# A nanobody against a fish cystatin

A valine on the surface of cystatin-B-like isoform X1, from Megalobrama amblycephala, lay nestled among the aromatic side chains of a designed nanobody. That nanobody was the starting point for a series of candidates, each made by editing the best design so far, called the parent. All structures and outcomes were computed, and none was measured in an experiment.

Target sequence: MIWICFIIKVSLVGAFNTDRLPDNTVYFIQDLITSTMNTECGVGAWTTEKVVTPEEKKICHEVKSDIEKMVGANLKAYIPLSFRIQIVAGTKHLVKVYVGVNKCVHAMIYQALPCNGEKLTVTGVQHPKTASEPLIPFGH

Starting nanobody: QVQLQESGGGLVQAGGSLRLSCAASGNIDDDDDMGWYRQAPGKEREFVAAIYEGDITLYADSVKGRFTISRDNAKNTVYLQMNSLKPEDTAVYYCASGSDGYWGQGTQVTVSS

Predicted structure:
């Protein structure tokens, strides 16, 4: 749990008596803080961009009509290319979809937790994009 | 299922070139996207390049302009042409299908400075 790691870090710092800390104790505290900070940047981080999997293709096709509504057009070409995910209370999917004529759409899709039926919601769309433009997280 | 065999790796000096091949066998789904990944020692596997239906291609930023992915449908083979190689390109290169895919052992590419 992220909160547990944060609480432990604050408690360790607060509980130390600094009057007579040996030099190696200072290094240990600094190493612990640095290691915790470096490791904690991973929770809720976006993955690197990956080639679509069958699961990501399925998600992209399930929300096609929602994406079309936000683009304001019917998409005759619709080829999912790549994605990034972020684990939150659910999962955010940032997807790149080729829509023809050398154009892509970047779409943000929220997938609810299994206890909420894993409902998919398109929360944002950027268009037009090219295939070489990187997937950069956007919106709230 | 699709079975994939990588080849073409080797040792090359920085600035050199290599061409990797990925021969596919078995039943290939029309929607199968093909890609190359690489894994350096102590690092996570990372995306390199992919080719999709209609010969649409995608590249990682680190290889754009240096690597080219292509497909020969007559041979069921996907190629990765790697030019202007850098020591940072040293890794085991794996061919992958988006559908699923275990691919043999990969092919080692080593770029010396």
């Amino acid at each position: 749990m992220i909160w547990i790691c944060f609480i432990i870090k604050v408690s360790l710092v607060g509980a130390f008596n600094t009057d007579r800390l040996p030099d190696n104790t200072v290094y240990f505290i600094q190493d612990l803080i640095t290691s915790t900070m470096n490791t904690e940047c991973g929770v809720g981080a976006w993955t690197t961009e990956k080639v679509v999997t069958p699961e990501e293709k399925k998600i992209c096709h399930e929300v096609k009509s929602d994406i079309e509504k936000m683009v304001g057009a019917n998409l005759k070409a619709y080829i999912p290319l790549s994605f990034r995910i972020q684990i939150v209370a659910g999962t955010k999917h940032l997807v790149k979809v080729y829509v023809g004529v050398n154009k892509c759409v970047h779409a943000m899709i929220y997938q609810a937790l299994p206890c909420n039926g894993e409902k998919l919601t398109v929360t944002g769309v950027q268009h037009p994009k090219t295939a070489s433009e990187p997937l950069i997280p956007f919106g709230h | 299922q699709v079975q994939l065999q990588e080849s073409g790796g080797g040792l090359v000096q920085a600035g050199g070139s290599l061409r990797l091949s990925c021969a596919a066998s078995g039943n290939i789904d029309d929607d199968d996207d093909m890609g190359w990944y690489r894994q350096a020692p102590g690092k996570e596997r990372e995306f390199v390049a992919a080719i999709y239906e209609g010969d649409i291609t995608l590249y990682a930023d680190s290889v754009k302009g240096r690597f080219t992915i292509s497909r020969d449908n007559a041979k069921n083979t996907v190629y990765l042409q790697m030019n202007s190689l850098k020591p940072e390109d040293t890794a085991v290169y794996y061919c992958a299908s988006g559908s699923d895919g275990y691919w043999g052992q990969g092919t080692q590419v080593t770029v010396s400075s």

Numbering is sequential along each chain and follows no antibody scheme. The valine, target Val51, met the binder's Tyr37, Phe47 and Tyr52. The binder's CDR2 loop rested on target strand residues Leu81 and Tyr98, while CDR1 reached the target's helical Lys57.

## L58T+S99Y

Binder Leu58, in CDR2, grazed target Glu49, Leu81, Ser82, Lys96 and Ala131, and Ser99, in CDR3, grazed target Pro54. With L58T+S99Y, predicted binding decreased sharply. No reliable pose emerged, so neither edit could be singled out as the cause.

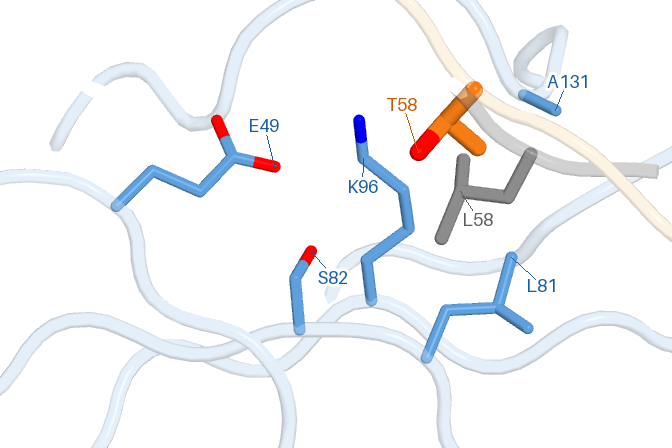
L58T near target Glu49, Ser82 and Lys96, with the old side chain gray, the new one orange and target residues blue. These views use one predicted model apiece and draw its polar contacts as dashes; only those that persist from model to model count as bonds in the text.

## L58N

L58N alone replaced the same loosely seated leucine. Predicted binding held steady, and the parent was retained. Binder Asn58 formed hydrogen bonds to target Glu49, Ser82 and Lys96. An amide suited this polar patch, but its bonds may only have repaid the cost of displacing water.

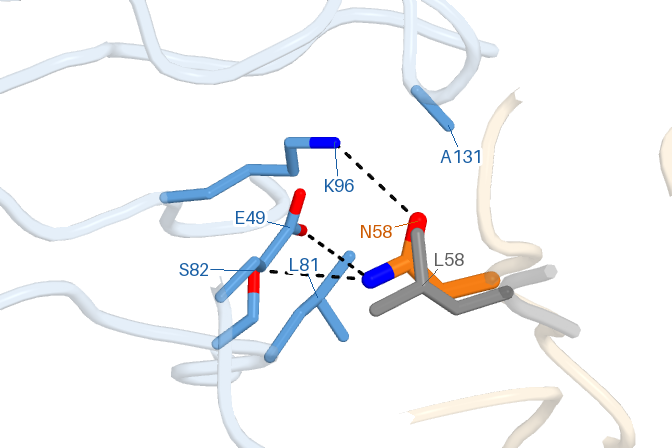
L58N among target Glu49, Leu81, Ser82, Lys96 and Ala131.

## D33T+Y52R

Binder Asp33, in CDR1, formed a salt bridge with target Lys57. Tyr52, in CDR2, lay against target Val51 and Leu81 and hydrogen-bonded to the latter's backbone. D33T+Y52R left the modelled hold far looser than the parent's, with no dependable pose. Removing an ion pair while placing a charge beside nonpolar residues may have been too costly.

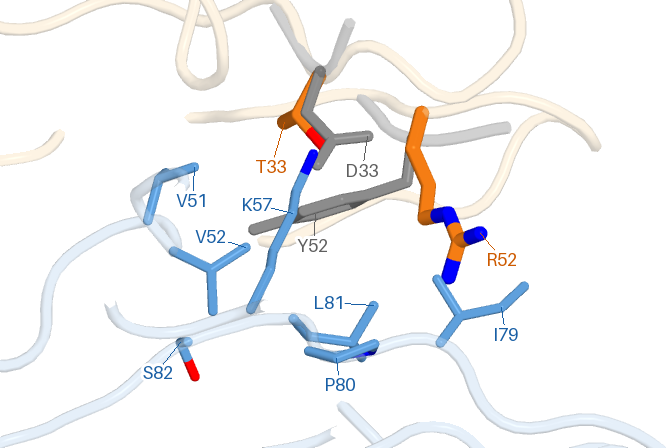
D33T+Y52R laid onto the parent's pose, near target Val51, Lys57 and Leu81.

## D33T+Y52A

D33T+Y52A replaced the same bridging aspartate and packed tyrosine. Once these edits were made, the binder was predicted to grip about as tightly as the parent, which stayed in place. Binder Thr33 settled against target Val51 and Val52, while Ala52 only brushed target Ile79 and Leu81. The threonine's packing may have offset the losses. Since the previous candidate also carried Thr33, its failure pointed to the arginine.

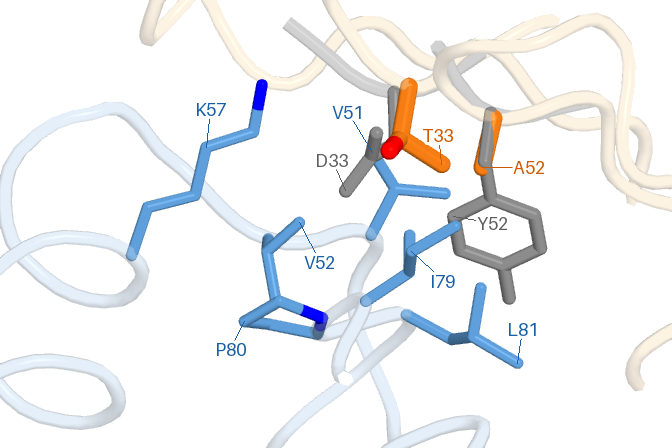
D33T+Y52A near target Val51, Val52, Lys57 and Leu81, with the parent laid onto the candidate's pose.

## G54F+S99D

Binder Gly54, in CDR2, had no consistent target contact, and Ser99 lay at the edge of target Pro54. The G54F+S99D form was predicted to grip more tightly and became the parent. The pose shifted, with binder Phe54 resting on target Ile79 and binder Asp99 forming a salt bridge with target Lys57. Both pairings were chemically apt, and either or both could have supplied the gain.

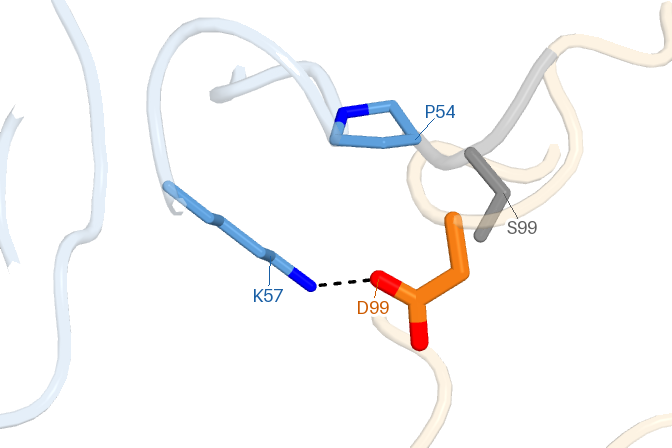
S99D beside target Pro54 and Lys57, with the earlier binder laid onto the candidate's pose.

## G35S

Binder Gly35, in CDR1, made no lasting contact with the target. G35S brought a large increase in predicted binding and was carried forward. Ser35 merely skimmed target Val51, too little to explain the result. Serine may have steadied the local backbone or supported the neighbouring side chains.

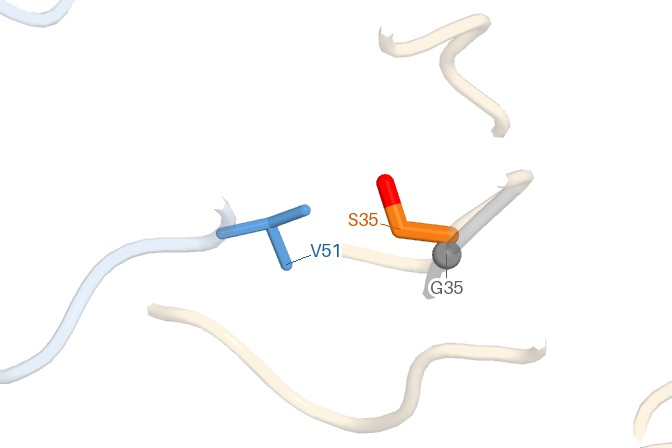
G35S beside target Val51.

## D33S+Y52D

D33S+Y52D replaced the binder's aspartate paired with target Lys57 and its tyrosine on target Val51 and Leu81. Predicted binding deteriorated severely, and no convincing pose was found. A carboxylate is expensive to bury against nonpolar side chains, and the lost salt bridge may have added to the penalty.

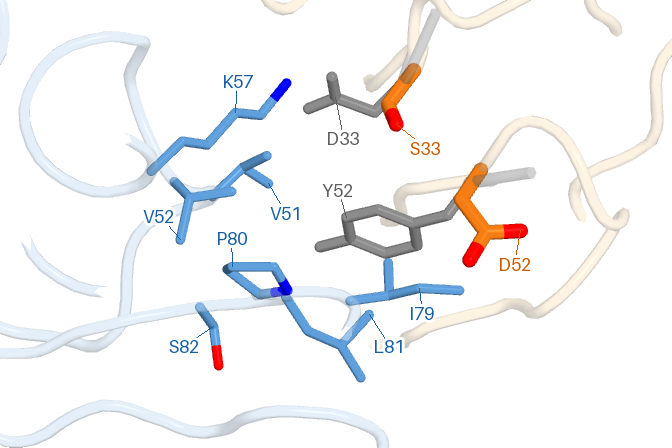
D33S+Y52D laid onto the parent's pose, near target Val51, Lys57 and Leu81.

## G101D

Binder Gly101, in CDR3, lightly touched target Pro22. G101D left the computed hold about as it was, and the edit was not kept. Asp101 made only glancing contact with target Thr25, suggesting that its charge stayed largely in water at the rim.

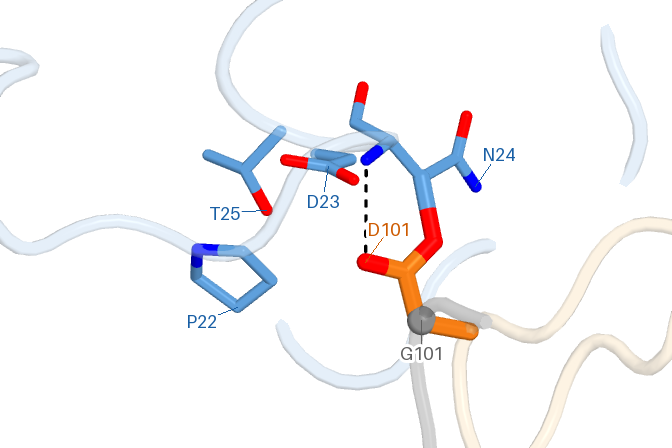
G101D near target Pro22, Asp23, Asn24 and Thr25.

## Y52W+I56M

In the binder's CDR2, Tyr52 covered target Val51 and Leu81, and Ile56 leaned on target Leu81 and Tyr98. Once Y52W+I56M was made, the binder was expected to grip far more loosely than the parent. It could not be placed with confidence. Both replacements were hydrophobic, so the difficulty may have lain in their shapes or in losing the tyrosine's hydrogen bond.

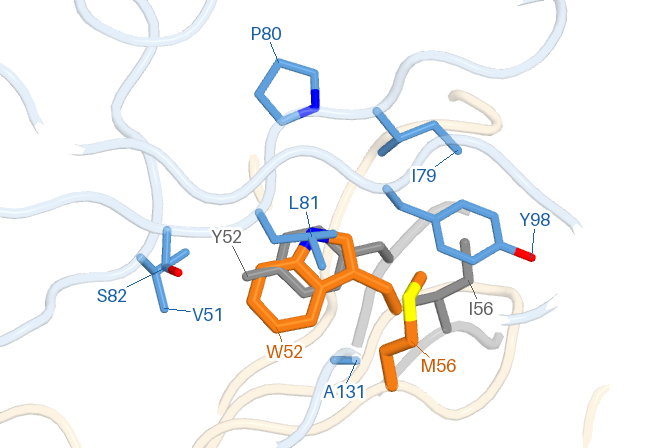
Y52W+I56M near target Val51, Leu81 and Tyr98.

## D33N+Y52W

This candidate neutralized binder Asp33, a partner of target Lys57, and again enlarged the ring on target Val51 and Leu81. The D33N+Y52W form was predicted to grip less tightly. Binder Trp52 kept the packing without the backbone hydrogen bond, and Asn33 only grazed target Val51 and Val52.

The pose shifted, and although binder Asp99 gained packing against target Lys57, binder Tyr37 lost both its packing on target Val51 and its hydrogen bond to that backbone. Part of the cost therefore probably arose away from the edited positions.

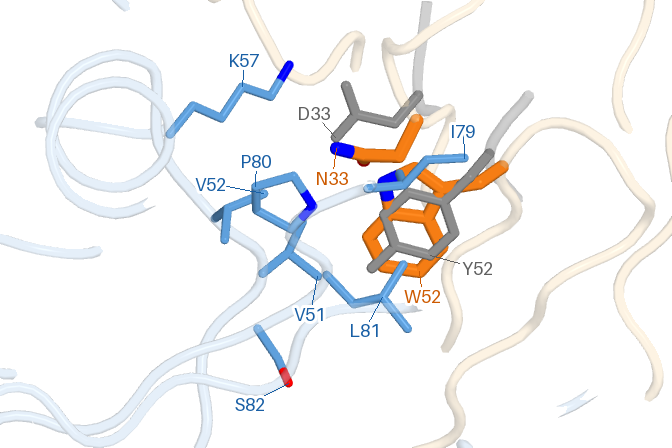
D33N+Y52W near target Val51, Val52, Lys57 and Leu81.

## L58N+D100K

Binder Leu58 still sat loosely by target Glu49, Ser82, Lys96 and Ala131, while Asp100, in CDR3, had no regular partner. With L58N+D100K, predicted binding increased, and this candidate became the parent. Binder Asn58 again hydrogen-bonded to target Glu49, Ser82 and Lys96, and binder Phe47 gained packing on that glutamate. Lys100 made no persistent contact.

L58N had been neutral in the starting design, so the gain could have reflected the changed parent, an indirect effect of the charge reversal, or both.

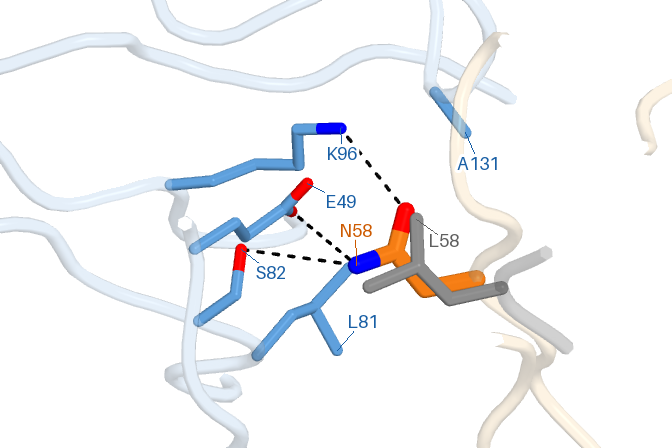
L58N beside target Glu49, Ser82 and Lys96.

## S97H+D99L

In the binder's CDR3, Ser97 brushed target Asn24, and Asp99 paired with target Lys57. Under S97H+D99L, modelled binding deteriorated. Neither new side chain found a stable contact. Loss of the salt bridge was a plausible cause, though the histidine may have contributed.

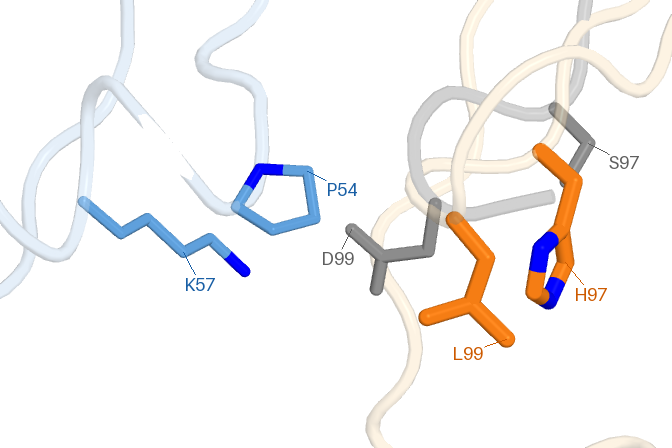
S97H+D99L with target Pro54 and Lys57.

## S35G+D99Y

Binder Ser35 lay just within reach of target Val51, and Asp99 held its salt bridge to target Lys57. S35G+D99Y left the predicted hold far looser, with no trustworthy pose. Undoing the favorable G35S edit might have been enough, but the candidate also traded an ion pair for a bulky ring.

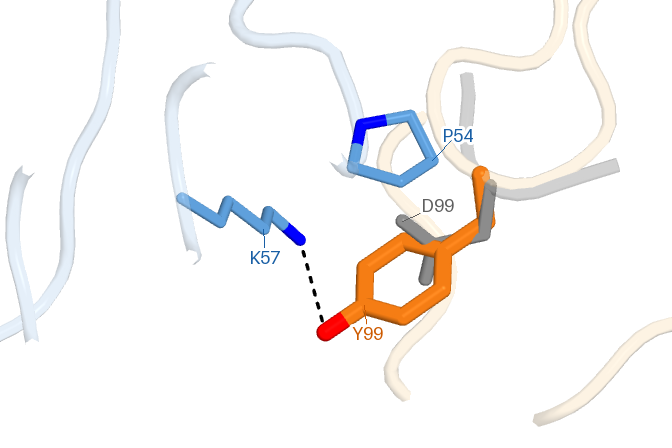
D99Y beside target Pro54 and Lys57.

## D33V+G101L

Binder Asp33 also paired with target Lys57, while Gly101 skirted target Pro22, Asp23 and Asn24. Once D33V+G101L was made, the binder was predicted to grip more loosely than the parent. Val33 pressed against target Val51, and Leu101 scarcely reached target Thr53. The added nonpolar contact apparently did not make up for the lost charge, the lost glycine flexibility, or both.

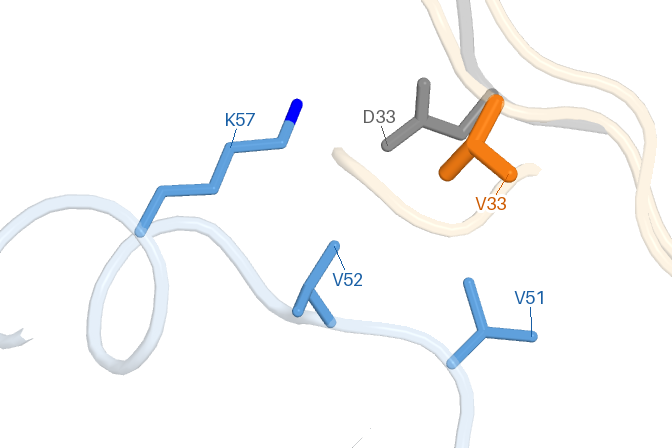
D33V near target Val51, Val52 and Lys57.

## Y52F+Y102K

Binder Tyr52 rested on target Leu81 and hydrogen-bonded to its backbone, whereas Tyr102, in CDR3, had no sustained target contact. The Y52F+Y102K form was predicted to grip far less tightly. Phe52 lay against target Val51 and Leu81, and binder Ala50 gained packing on the valine, but the hydrogen bond was gone. Lys102 found no steady partner.

The missing hydroxyl was a natural suspect. However, D33T+Y52A had given up the same bond without a net penalty in the starting design, and an indirect effect of Y102K remained possible.

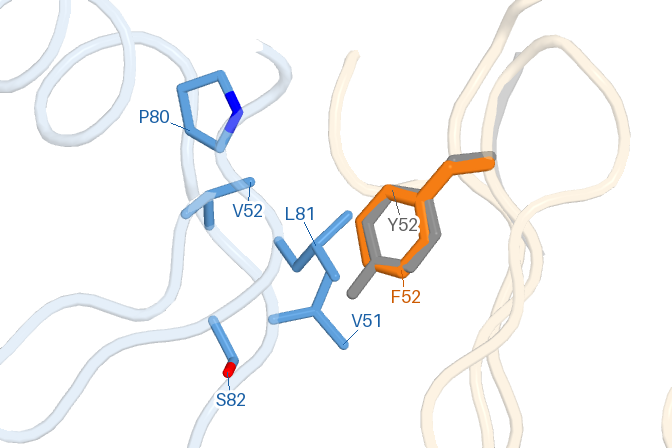
Y52F near target Val51, Pro80 and Leu81.

## The resulting design: G35S+G54F+L58N+S99D+D100K

The best design was the candidate that added L58N+D100K to the retained G54F+S99D and G35S edits. It was predicted to bind far better than the start, with a confidently modelled interface.

Final sequence: QVQLQESGGGLVQAGGSLRLSCAASGNIDDDDDMSWYRQAPGKEREFVAAIYEFDITNYADSVKGRFTISRDNAKNTVYLQMNSLKPEDTAVYYCASGDKGYWGQGTQVTVSS

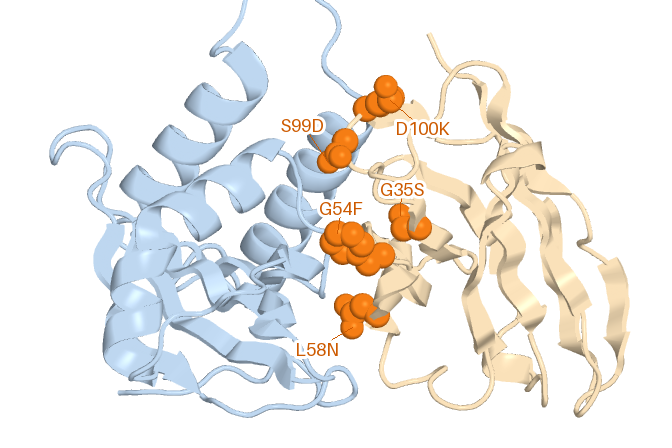
The whole final complex, with the target pale blue, the binder pale orange and the side chains that differ from the start as orange spheres.

## What this target wants from a binder

The predictions favored nonpolar cover for target Val51, Ile79 and Leu81. Binder Tyr37 and Phe47 covered the valine, Phe54 the isoleucine, and Tyr52 and Ile56 the leucine, with both tyrosines also hydrogen-bonding to the target backbone. Framework residues Tyr37, Arg45 and Trp103 met target Tyr27, although no edit tested them.

Around this core, the favored design offered carboxylates at binder positions 33 and 99 to target Lys57, and an amide at position 58 to target Glu49, Ser82 and Lys96. Serine in place of glycine at binder position 35 gave the only predicted gain traceable to a single edit, despite its slight contact.

The predictions disfavored candidates with a charge, tryptophan or phenylalanine at binder position 52, those with leucine or tyrosine at 99, and, once Ser35 and Asp99 were present, those lacking Asp33. All carried paired edits, so these cautions apply most firmly to the combinations tried. In general, the models favored keeping the polar partners in place over exchanging them for more hydrophobic surface.